# Shaping an antibody interface against a DUF1858 protein

The starting design is an antibody Fv for which modeling finds no convincing position on its target, a DUF1858 domain-containing protein from Calditrichota. All structures and effects on binding described here are computed estimates, and none has been tested by experiment.

Target sequence: MKKQYNSTKKGYTMKITANMLIEDIVEQFPETIRPMQEMGVQCMVCGEPVWGTLEEKVKEKGMDNLEEIVQRLNDVVKNKEHVTEKGI

Starting design: VH: QVQLVQSGSELKKPGASVKVSCKASGYTRKLASMHWVRQAPGQGLEWMGWIELVLGEPTYADDFKGRFVFSLDTSVSTAYLQISSLKAEDTAVYYCARVNTRLFSFAYWGQGTLVTVSS VL: DIVMTQSPLSLPVTPGEPASISCKSSQSLFHSDYNKNFLAWYLQKPGQSPQLLIYWASNRASGVPDRFSGSGSGTDFTLKISRVEAEDVGVYYCKQQFALPAFGQGTKLEIK

Co-folded model of the target and the binder:
Amino acid sequence: MKKQYNSTKKGYTMKITANMLIEDIVEQFPETIRPMQEMGVQCMVCGEPVWGTLEEKVKEKGMDNLEEIVQRLNDVVKNKEHVTEKGI
Amino acid sequence: QVQLVQSGSELKKPGASVKVSCKASGYTRKLASMHWVRQAPGQGLEWMGWIELVLGEPTYADDFKGRFVFSLDTSVSTAYLQISSLKAEDTAVYYCARVNTRLFSFAYWGQGTLVTVSS
Amino acid sequence: DIVMTQSPLSLPVTPGEPASISCKSSQSLFHSDYNKNFLAWYLQKPGQSPQLLIYWASNRASGVPDRFSGSGSGTDFTLKISRVEAEDVGVYYCKQQFALPAFGQGTKLEIK
């Protein structure tokens, strides 16, 4: 029997969703930067996050694999505990 | 209100090292970059590079690969520029600057740090 | 690398008269994803840090008087001051951020 993932197995606890801002994704999950760029989703310009949601950027690029991208990014973060502290 | 406050002026001899600090204050997002800009006396602005604040990875302009090192101490919201093996030609004002993410332009500048290298 | 070329490099003006500064880039600064030109103008007044004046070629930064205007697209950009005032003295720089940032040489504006 496969062990339950911390967040992805429950479905309702996906850490990354299509409607999240790219700036929020990369700030909370910086390990997603390289995978996004490798998949053709430009998330950084001149050291700064791009505008818009993941869905908006994927659609701007004419890509039709949004759900695959979302799943791939969630796979990248599923084995890592993330600090969720609010700003100080 | 976002502010960048740099360390004070430095007088150094050739061959020494210097470390310029740039402390950010005010509400800012963690994900950003800090840029460094040099201005030699009577000269124009020269982009030196940036350090990415999430991964801590520096990018240097070609002329600044070598003796120039960018670093961070995120615990005190401070970026550093270190210059080793100082030469007289390193005499300049060094600025830190940050991009406003909505404008993609240097909206925030430190006051500058004069480094003078003289024998 | 994108080369930024300003002209003139020295600009003496009579107070109350207009001023115009040209900035040309070696390649287009238009970014289609943003529908914007990644060109900014900065003013460095004597003894001060540079300050942002214009972003995206034509947008005035907060607090910048409306006598300053930017225009242009692609490779050719212009900063205009409709009526120069004494406080406008300083060095004006264009800068691109389409690729790794690069400044123009600067234009020194002086009152004559």

Binder residues carry H: for the heavy chain or L: for the light chain, target residues have no prefix, and numbering is sequential along each chain. Each trial mutates the best design so far, called the template, and is judged against it.

## Trial 1

With L to V at position H:31 and N to D at position L:59, the predicted association with the target improves greatly. The Fv now takes a defined position. H:V31, in CDR-H1, nestles against V26, M44 and P49, while its backbone hydrogen-bonds to E27. L:D59, in CDR-L2, makes no lasting contact. The shorter valine may fit this nonpolar patch better than leucine, though neither mutation is tested alone. Both enter the template.

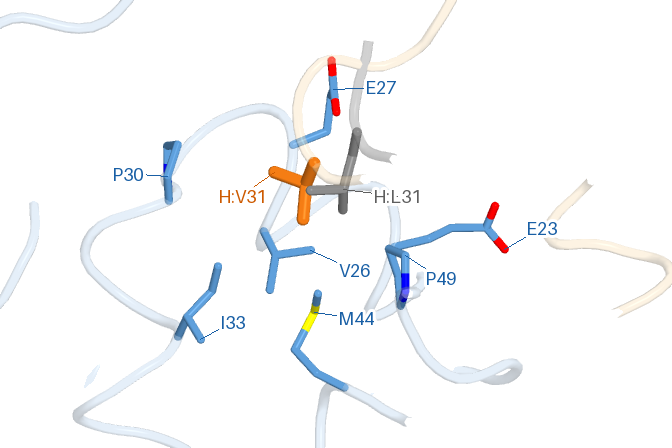
L to V at position H:31 is shown with target V26, E27, M44 and P49, the old side chain in gray, the new in orange and the target residues in blue. Each close-up shows one of several predicted models, with close polar atoms joined by dashes; the discussion ignores those that don't recur across predictions.

## Trial 2

With K to D at position H:30 and Q to H at position L:97 introduced, the predicted affinity falls. H:K30 lies against E27 and hydrogen-bonds to it through the backbone, whereas aspartate loses touch with the target, plausibly because the acids repel. The bonds from H:V31 to E27 and from the H:S33 side chain to E48 also disappear. Position L:97, in CDR-L3, grazes C46 either way. The template stays.

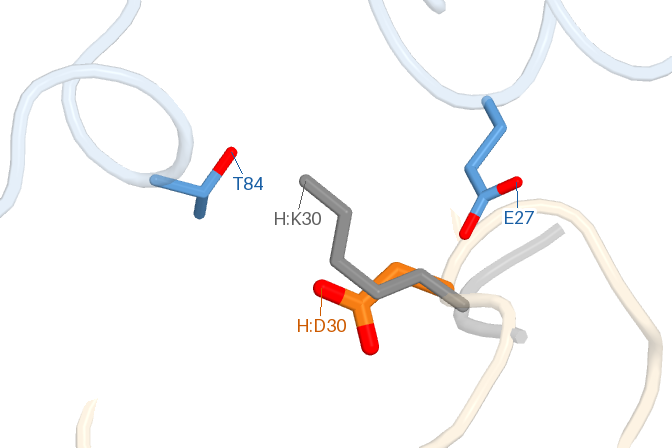
K to D at position H:30 is shown with target E27 and T84.

## Trial 3

Our model suggests that K to N at position H:30, S to H at position H:33 and R to Y at position H:102 together severely hinder recognition. No reliable pose remains. In the template, H:K30 meets E27, H:S33 sits against G47 and hydrogen-bonds to E48, and H:R102 of CDR-H3 forms a salt bridge with E23. Removing positive charges beside an acidic helix could be costly, as could forcing a ring into serine's space. None is kept.

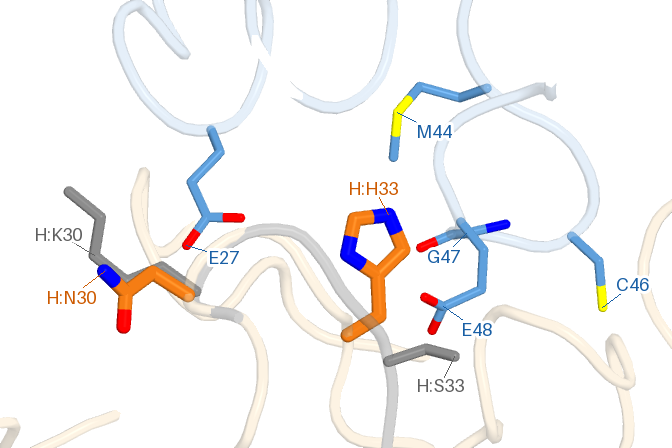
K to N at position H:30 and S to H at position H:33 appear with target E27, G47 and E48.

## Trial 4

With S to K at position H:33 and H to Q at position H:35, the modeled association deteriorates sharply, and the Fv's placement becomes uncertain. H:H35 only brushes C46, so suspicion falls mainly on the more closely engaged H:S33. Lysine is probably too long to reproduce serine's fit against G47 and E48. The template is unchanged.

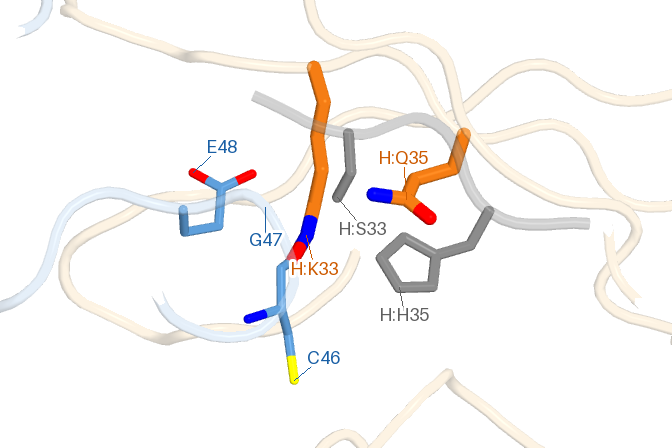
S to K at position H:33 and H to Q at position H:35 appear with target C46, G47 and E48.

## Trial 5

With Q to H at position L:97 introduced alone, the predicted affinity holds about steady. Histidine rests more fully on C46 than glutamine does, while the salt bridge from L:D33 to K61 drops away. This neutral result points to the aspartate at H:30 as the likely problem in trial 2. The template keeps its glutamine.

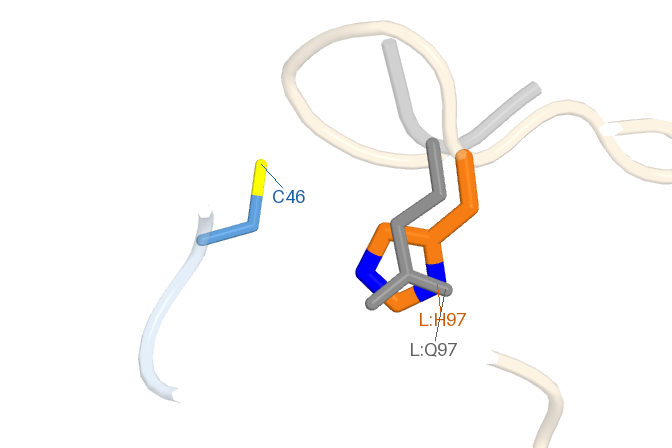
Q to H at position L:97 is shown with target C46.

## Trial 6

Our model suggests that A to W at position H:32, S to N at position H:33 and V to L at position H:99 strongly hinder recognition. The Fv loses its defined position. The original residues gather around one target loop: H:A32 skims G47 and E48, H:S33 engages both, and H:V99 leans on E48. Every replacement is larger, so crowding is a reasonable inference. All are discarded.

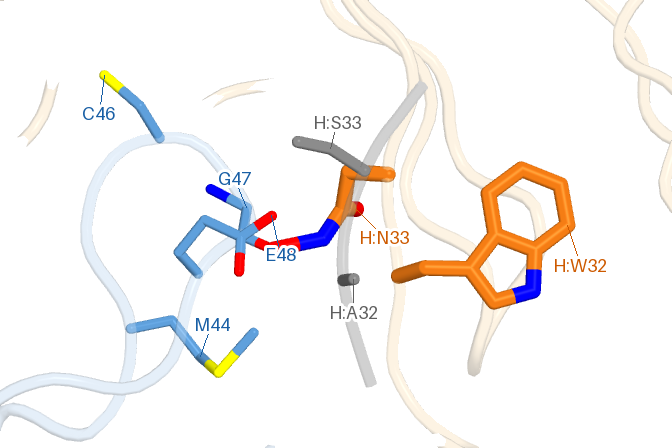
A to W at position H:32 and S to N at position H:33 appear with target M44, C46, G47 and E48.

## Trial 7

With A to L at position H:32 and E to K at position H:57, the computed association becomes much poorer, leaving no dependable pose. Leucine may not fit where alanine skims G47 and E48. Meanwhile, H:E57 of CDR-H2 forms a salt bridge with R34 in the template, and lysine would turn that attraction into repulsion. Either could explain the loss, and neither is kept.

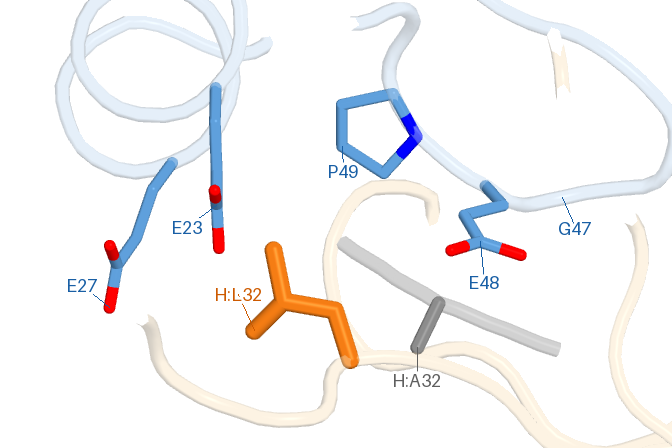
A to L at position H:32 is shown with target G47, E48 and P49.

## Trial 8

With A to D at position L:99 introduced, the expected affinity is essentially unchanged. Alanine and aspartate both make only glancing contact with C46. This CDR-L3 position seems peripheral enough to accept a charge without profiting from it. The template retains alanine.

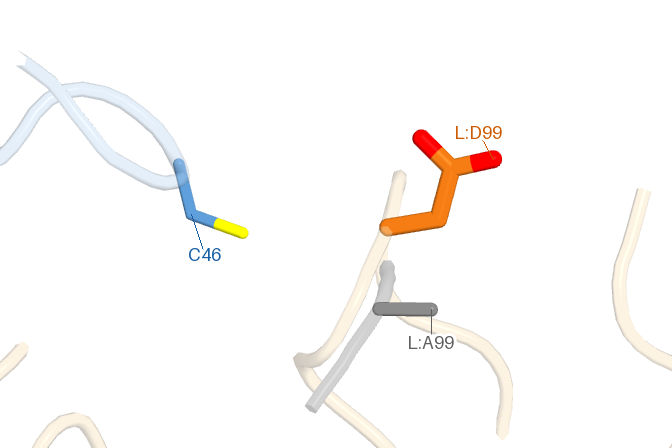
A to D at position L:99 is shown with target C46.

## Trial 9

Our model suggests that F to Y at position H:104, Y to L at position L:34 and W to Y at position L:56 hinder recognition. The original aromatics all press against the target's W51. Afterward, L:L34 and L:Y56 scarcely reach it, and H:Y104 leaves it while gaining a hydrogen bond to the V45 backbone. The H:E57 salt bridge to R34 also goes. The new bond apparently cannot make up for a looser enclosure of W51, and the template stands.

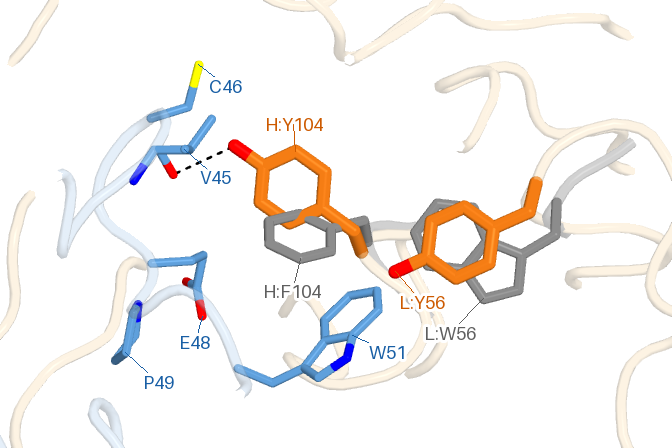
F to Y at position H:104 and W to Y at position L:56 appear with target V45, E48 and W51.

## Trial 10

With L to D at position H:55 and F to W at position H:104, the predicted association deteriorates. H:L55 lightly touches R34, but aspartate forms no salt bridge there, and the one from H:E57 is lost. H:W104 keeps phenylalanine's contacts with V45 and E48 yet misses W51, perhaps because the larger ring must sit differently. Both mutations are dropped.

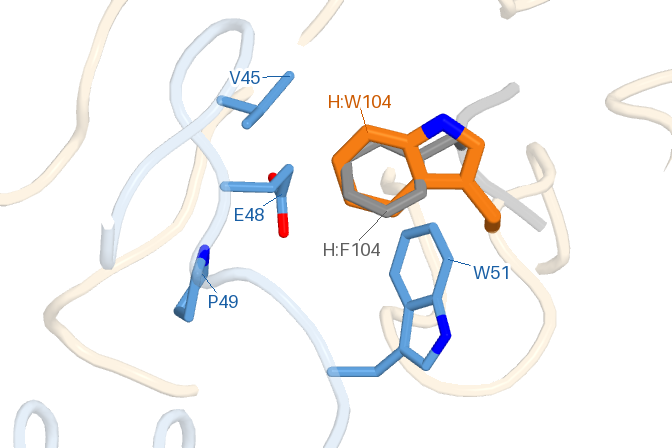
F to W at position H:104 is shown with target V45, E48 and W51.

## Trial 11

With R to N at position H:29, R to K at position H:102 and Y to W at position L:34 introduced, the predicted affinity falls steeply. The model can no longer place the Fv reliably. H:R29 normally lies along the acidic helix, hydrogen-bonding to the E23 backbone and forming salt bridges with D24 and E27. Asparagine lacks both its reach and its charge. The other mutations may disturb the H:R102 bridge to E23 and the fit of L:Y34 against V50 and W51. The template stays.

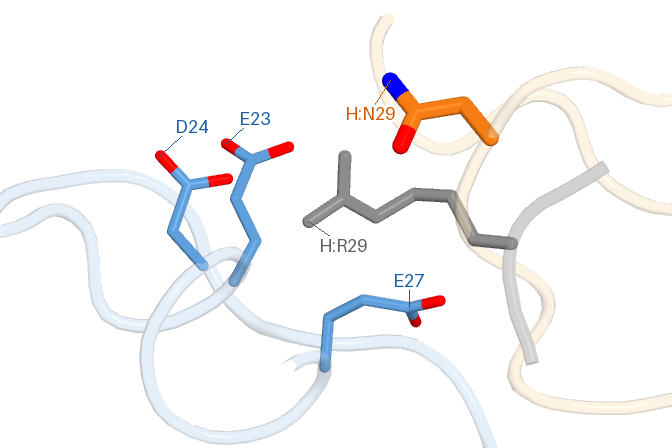
R to N at position H:29 is shown with target E23, D24 and E27, with the variant overlaid on the template's pose.

## Trial 12

Our model suggests that F to Y at position H:104 and Y to R at position L:34 greatly hinder recognition. No clear pose survives. Tyrosine at H:104 still permits one in trial 9, so the arginine is the likelier cause, although it is not isolated. It puts a flexible, charged side chain where a ring covers the nonpolar V50 and W51. Neither mutation is retained.

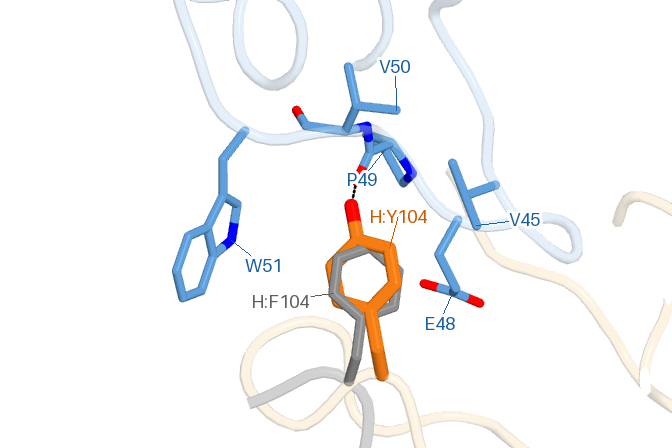
F to Y at position H:104 is shown with target V45, E48, V50 and W51.

## Trial 13

With S to E at position H:33 and L to Y at position L:100, the modeled association worsens drastically, and the pose becomes unreliable. Glutamate would bring bulk and negative charge right beside E48, serine's hydrogen-bonding partner. L:L100 has no persistent target contact, so the contacts say little about its replacement. The template is unchanged.

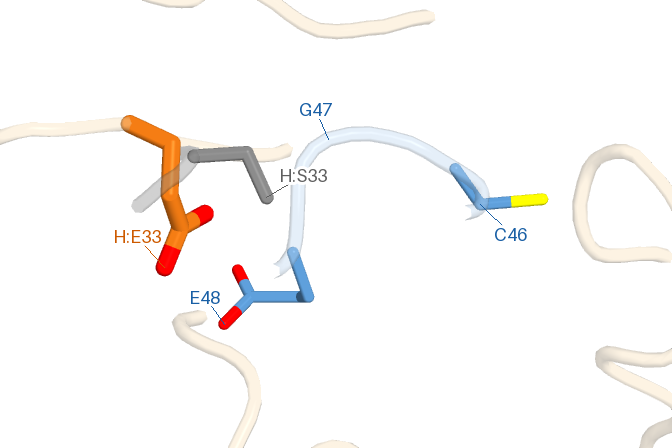
S to E at position H:33 is shown with target C46, G47 and E48, with the variant overlaid on the template's pose.

## Trial 14

With T to I at position H:28, A to G at position H:32 and Q to H at position L:97 introduced, the predicted affinity rises. H:I28 brushes G87 and I88, where threonine has no stable contact, and L:H97 settles onto C46. H:G32 skims G47 and E48 just as alanine does, but its neighbor H:S33 gains hydrogen bonds to the G47 backbone, and H:E52 now meets M44. Glycine may let CDR-H1 align more closely with the target loop, though the credit belongs to the set. All three enter the template.

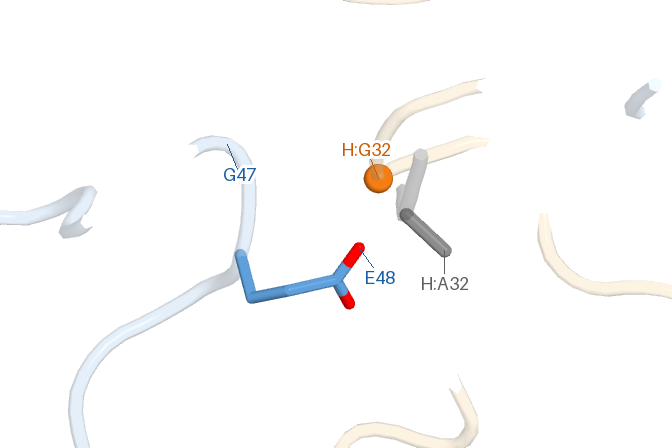
A to G at position H:32 is shown with target G47 and E48.

## Trial 15

Our model suggests that S to Y at position H:33 and V to H at position H:99 severely impair recognition. The Fv has no settled position. In the template, H:S33 bonds to G47 and E48 through both backbone and hydroxyl, while H:V99 flanks E48. Rings probably cannot fit here without pushing the loop away. Both are rejected.

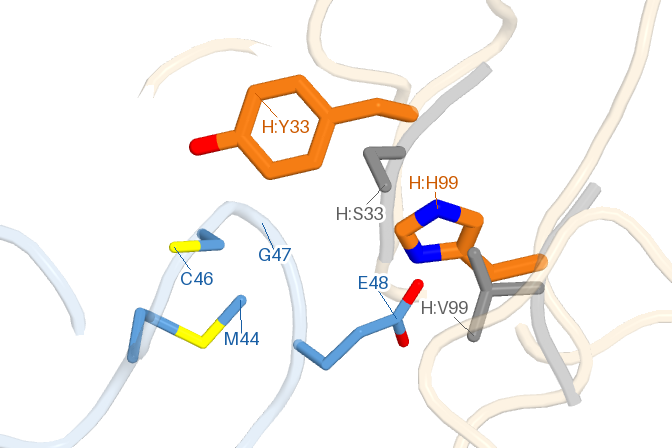
S to Y at position H:33 and V to H at position H:99 appear with target C46, G47 and E48.

## Trial 16

With L to M at position H:53, V to M at position H:54 and Y to V at position L:34, the computed association deteriorates. Position H:53 stays clear of the target, H:M54 keeps P30 but loses I33, and L:V34 still meets W51. Elsewhere, H:R29 gains a salt bridge with E27, but the bonds from H:V31 to E27, the H:S33 side chain to E48 and H:E57 to R34 vanish. These scattered losses suggest a shift in how the Fv sits. The template stands.

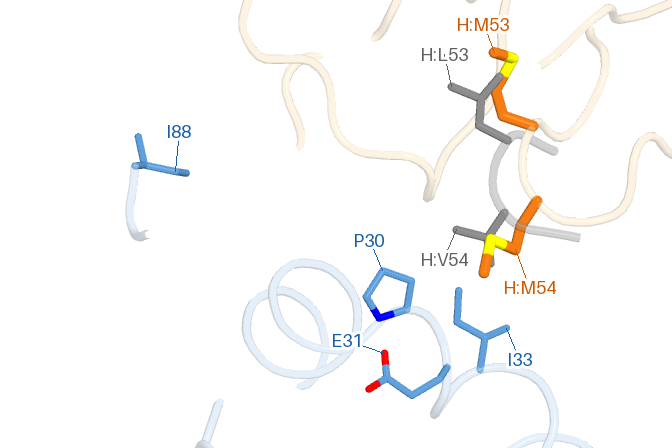
L to M at position H:53 and V to M at position H:54 appear with target P30 and I33.

## Trial 17

With E to L at position H:52 introduced, the predicted affinity rises. In this CDR-H2 position, glutamate lies against M44, whereas leucine rests on G47. L:H97 gains a hydrogen bond to the C46 backbone, and H:R29 a salt bridge with E27. In exchange, H:V31 gives up M44 and its backbone bond to E27, and H:V54 leaves I33. Leucine probably spares the cost of burying an unpaired charge against an uncharged stretch of loop. The mutation joins the template.

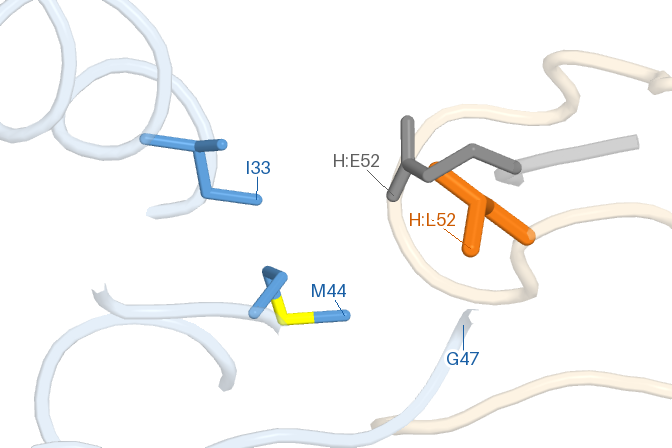
E to L at position H:52 is shown with target I33, M44 and G47.

## Trial 18

Our model suggests that V to P at position H:31, F to Q at position H:104 and A to T at position L:99 hinder recognition. Proline adds contact with E23 and V26, yet H:R29 loses its salt bridges to D24 and E27, and H:K30 its backbone bond to E27. The rigid ring may distort CDR-H1. H:Q104 keeps E48 but loses the nonpolar V45, while L:T99, like alanine, merely grazes C46. The template stays.

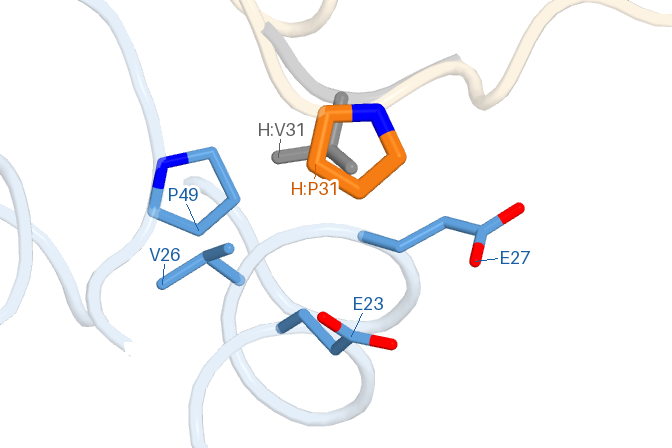
V to P at position H:31 is shown with target E23, V26, E27 and P49.

## What this target wants from a binder

The best design overall comes from trial 17: VH: QVQLVQSGSELKKPGASVKVSCKASGYIRKVGSMHWVRQAPGQGLEWMGWILLVLGEPTYADDFKGRFVFSLDTSVSTAYLQISSLKAEDTAVYYCARVNTRLFSFAYWGQGTLVTVSS VL: DIVMTQSPLSLPVTPGEPASISCKSSQSLFHSDYNKNFLAWYLQKPGQSPQLLIYWASDRASGVPDRFSGSGSGTDFTLKISRVEAEDVGVYYCKQHFALPAFGQGTKLEIK

It differs from the start by H:I28, H:V31, H:G32, H:L52, L:D59 and L:H97. Its interface is modeled with confidence, and its predicted binding is far better than that of the starting design.

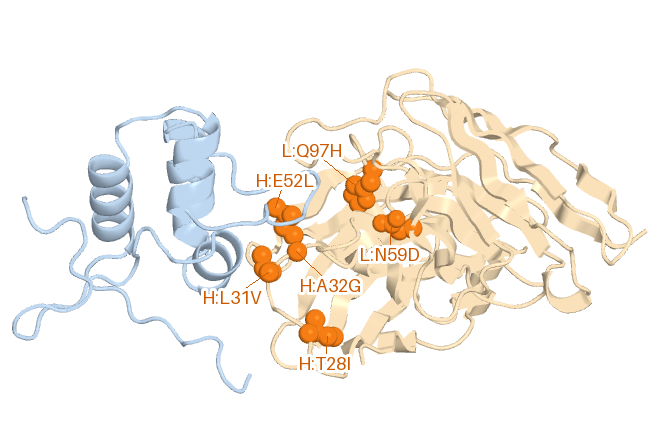
The final complex shows the target in pale blue and the binder in pale orange, with side chains that differ from the start as orange spheres.

Opposite the acidic helix bearing E23, D24 and E27, the predictions favor long, positive side chains: H:R29, H:K30 and H:R102. Against the loop around G47 and E48, they favor compact residues, namely H:V31, H:G32, H:S33 and H:V99, with H:S33 and H:T101 supplying hydrogen bonds. H:W50, H:L52 and L:H97 cover C46 and G47, and leucine in place of glutamate at H:52 is the only gain traced to a single mutation. Around V45 and W51, they favor the original aromatics H:F104, L:Y34 and L:W56.

The predictions argue against an acid at H:30, added bulk at H:32 or H:33, and reshuffling the aromatic cluster, even with similar rings. These warnings come from combined mutations, so they apply more firmly to each patch than to any one residue.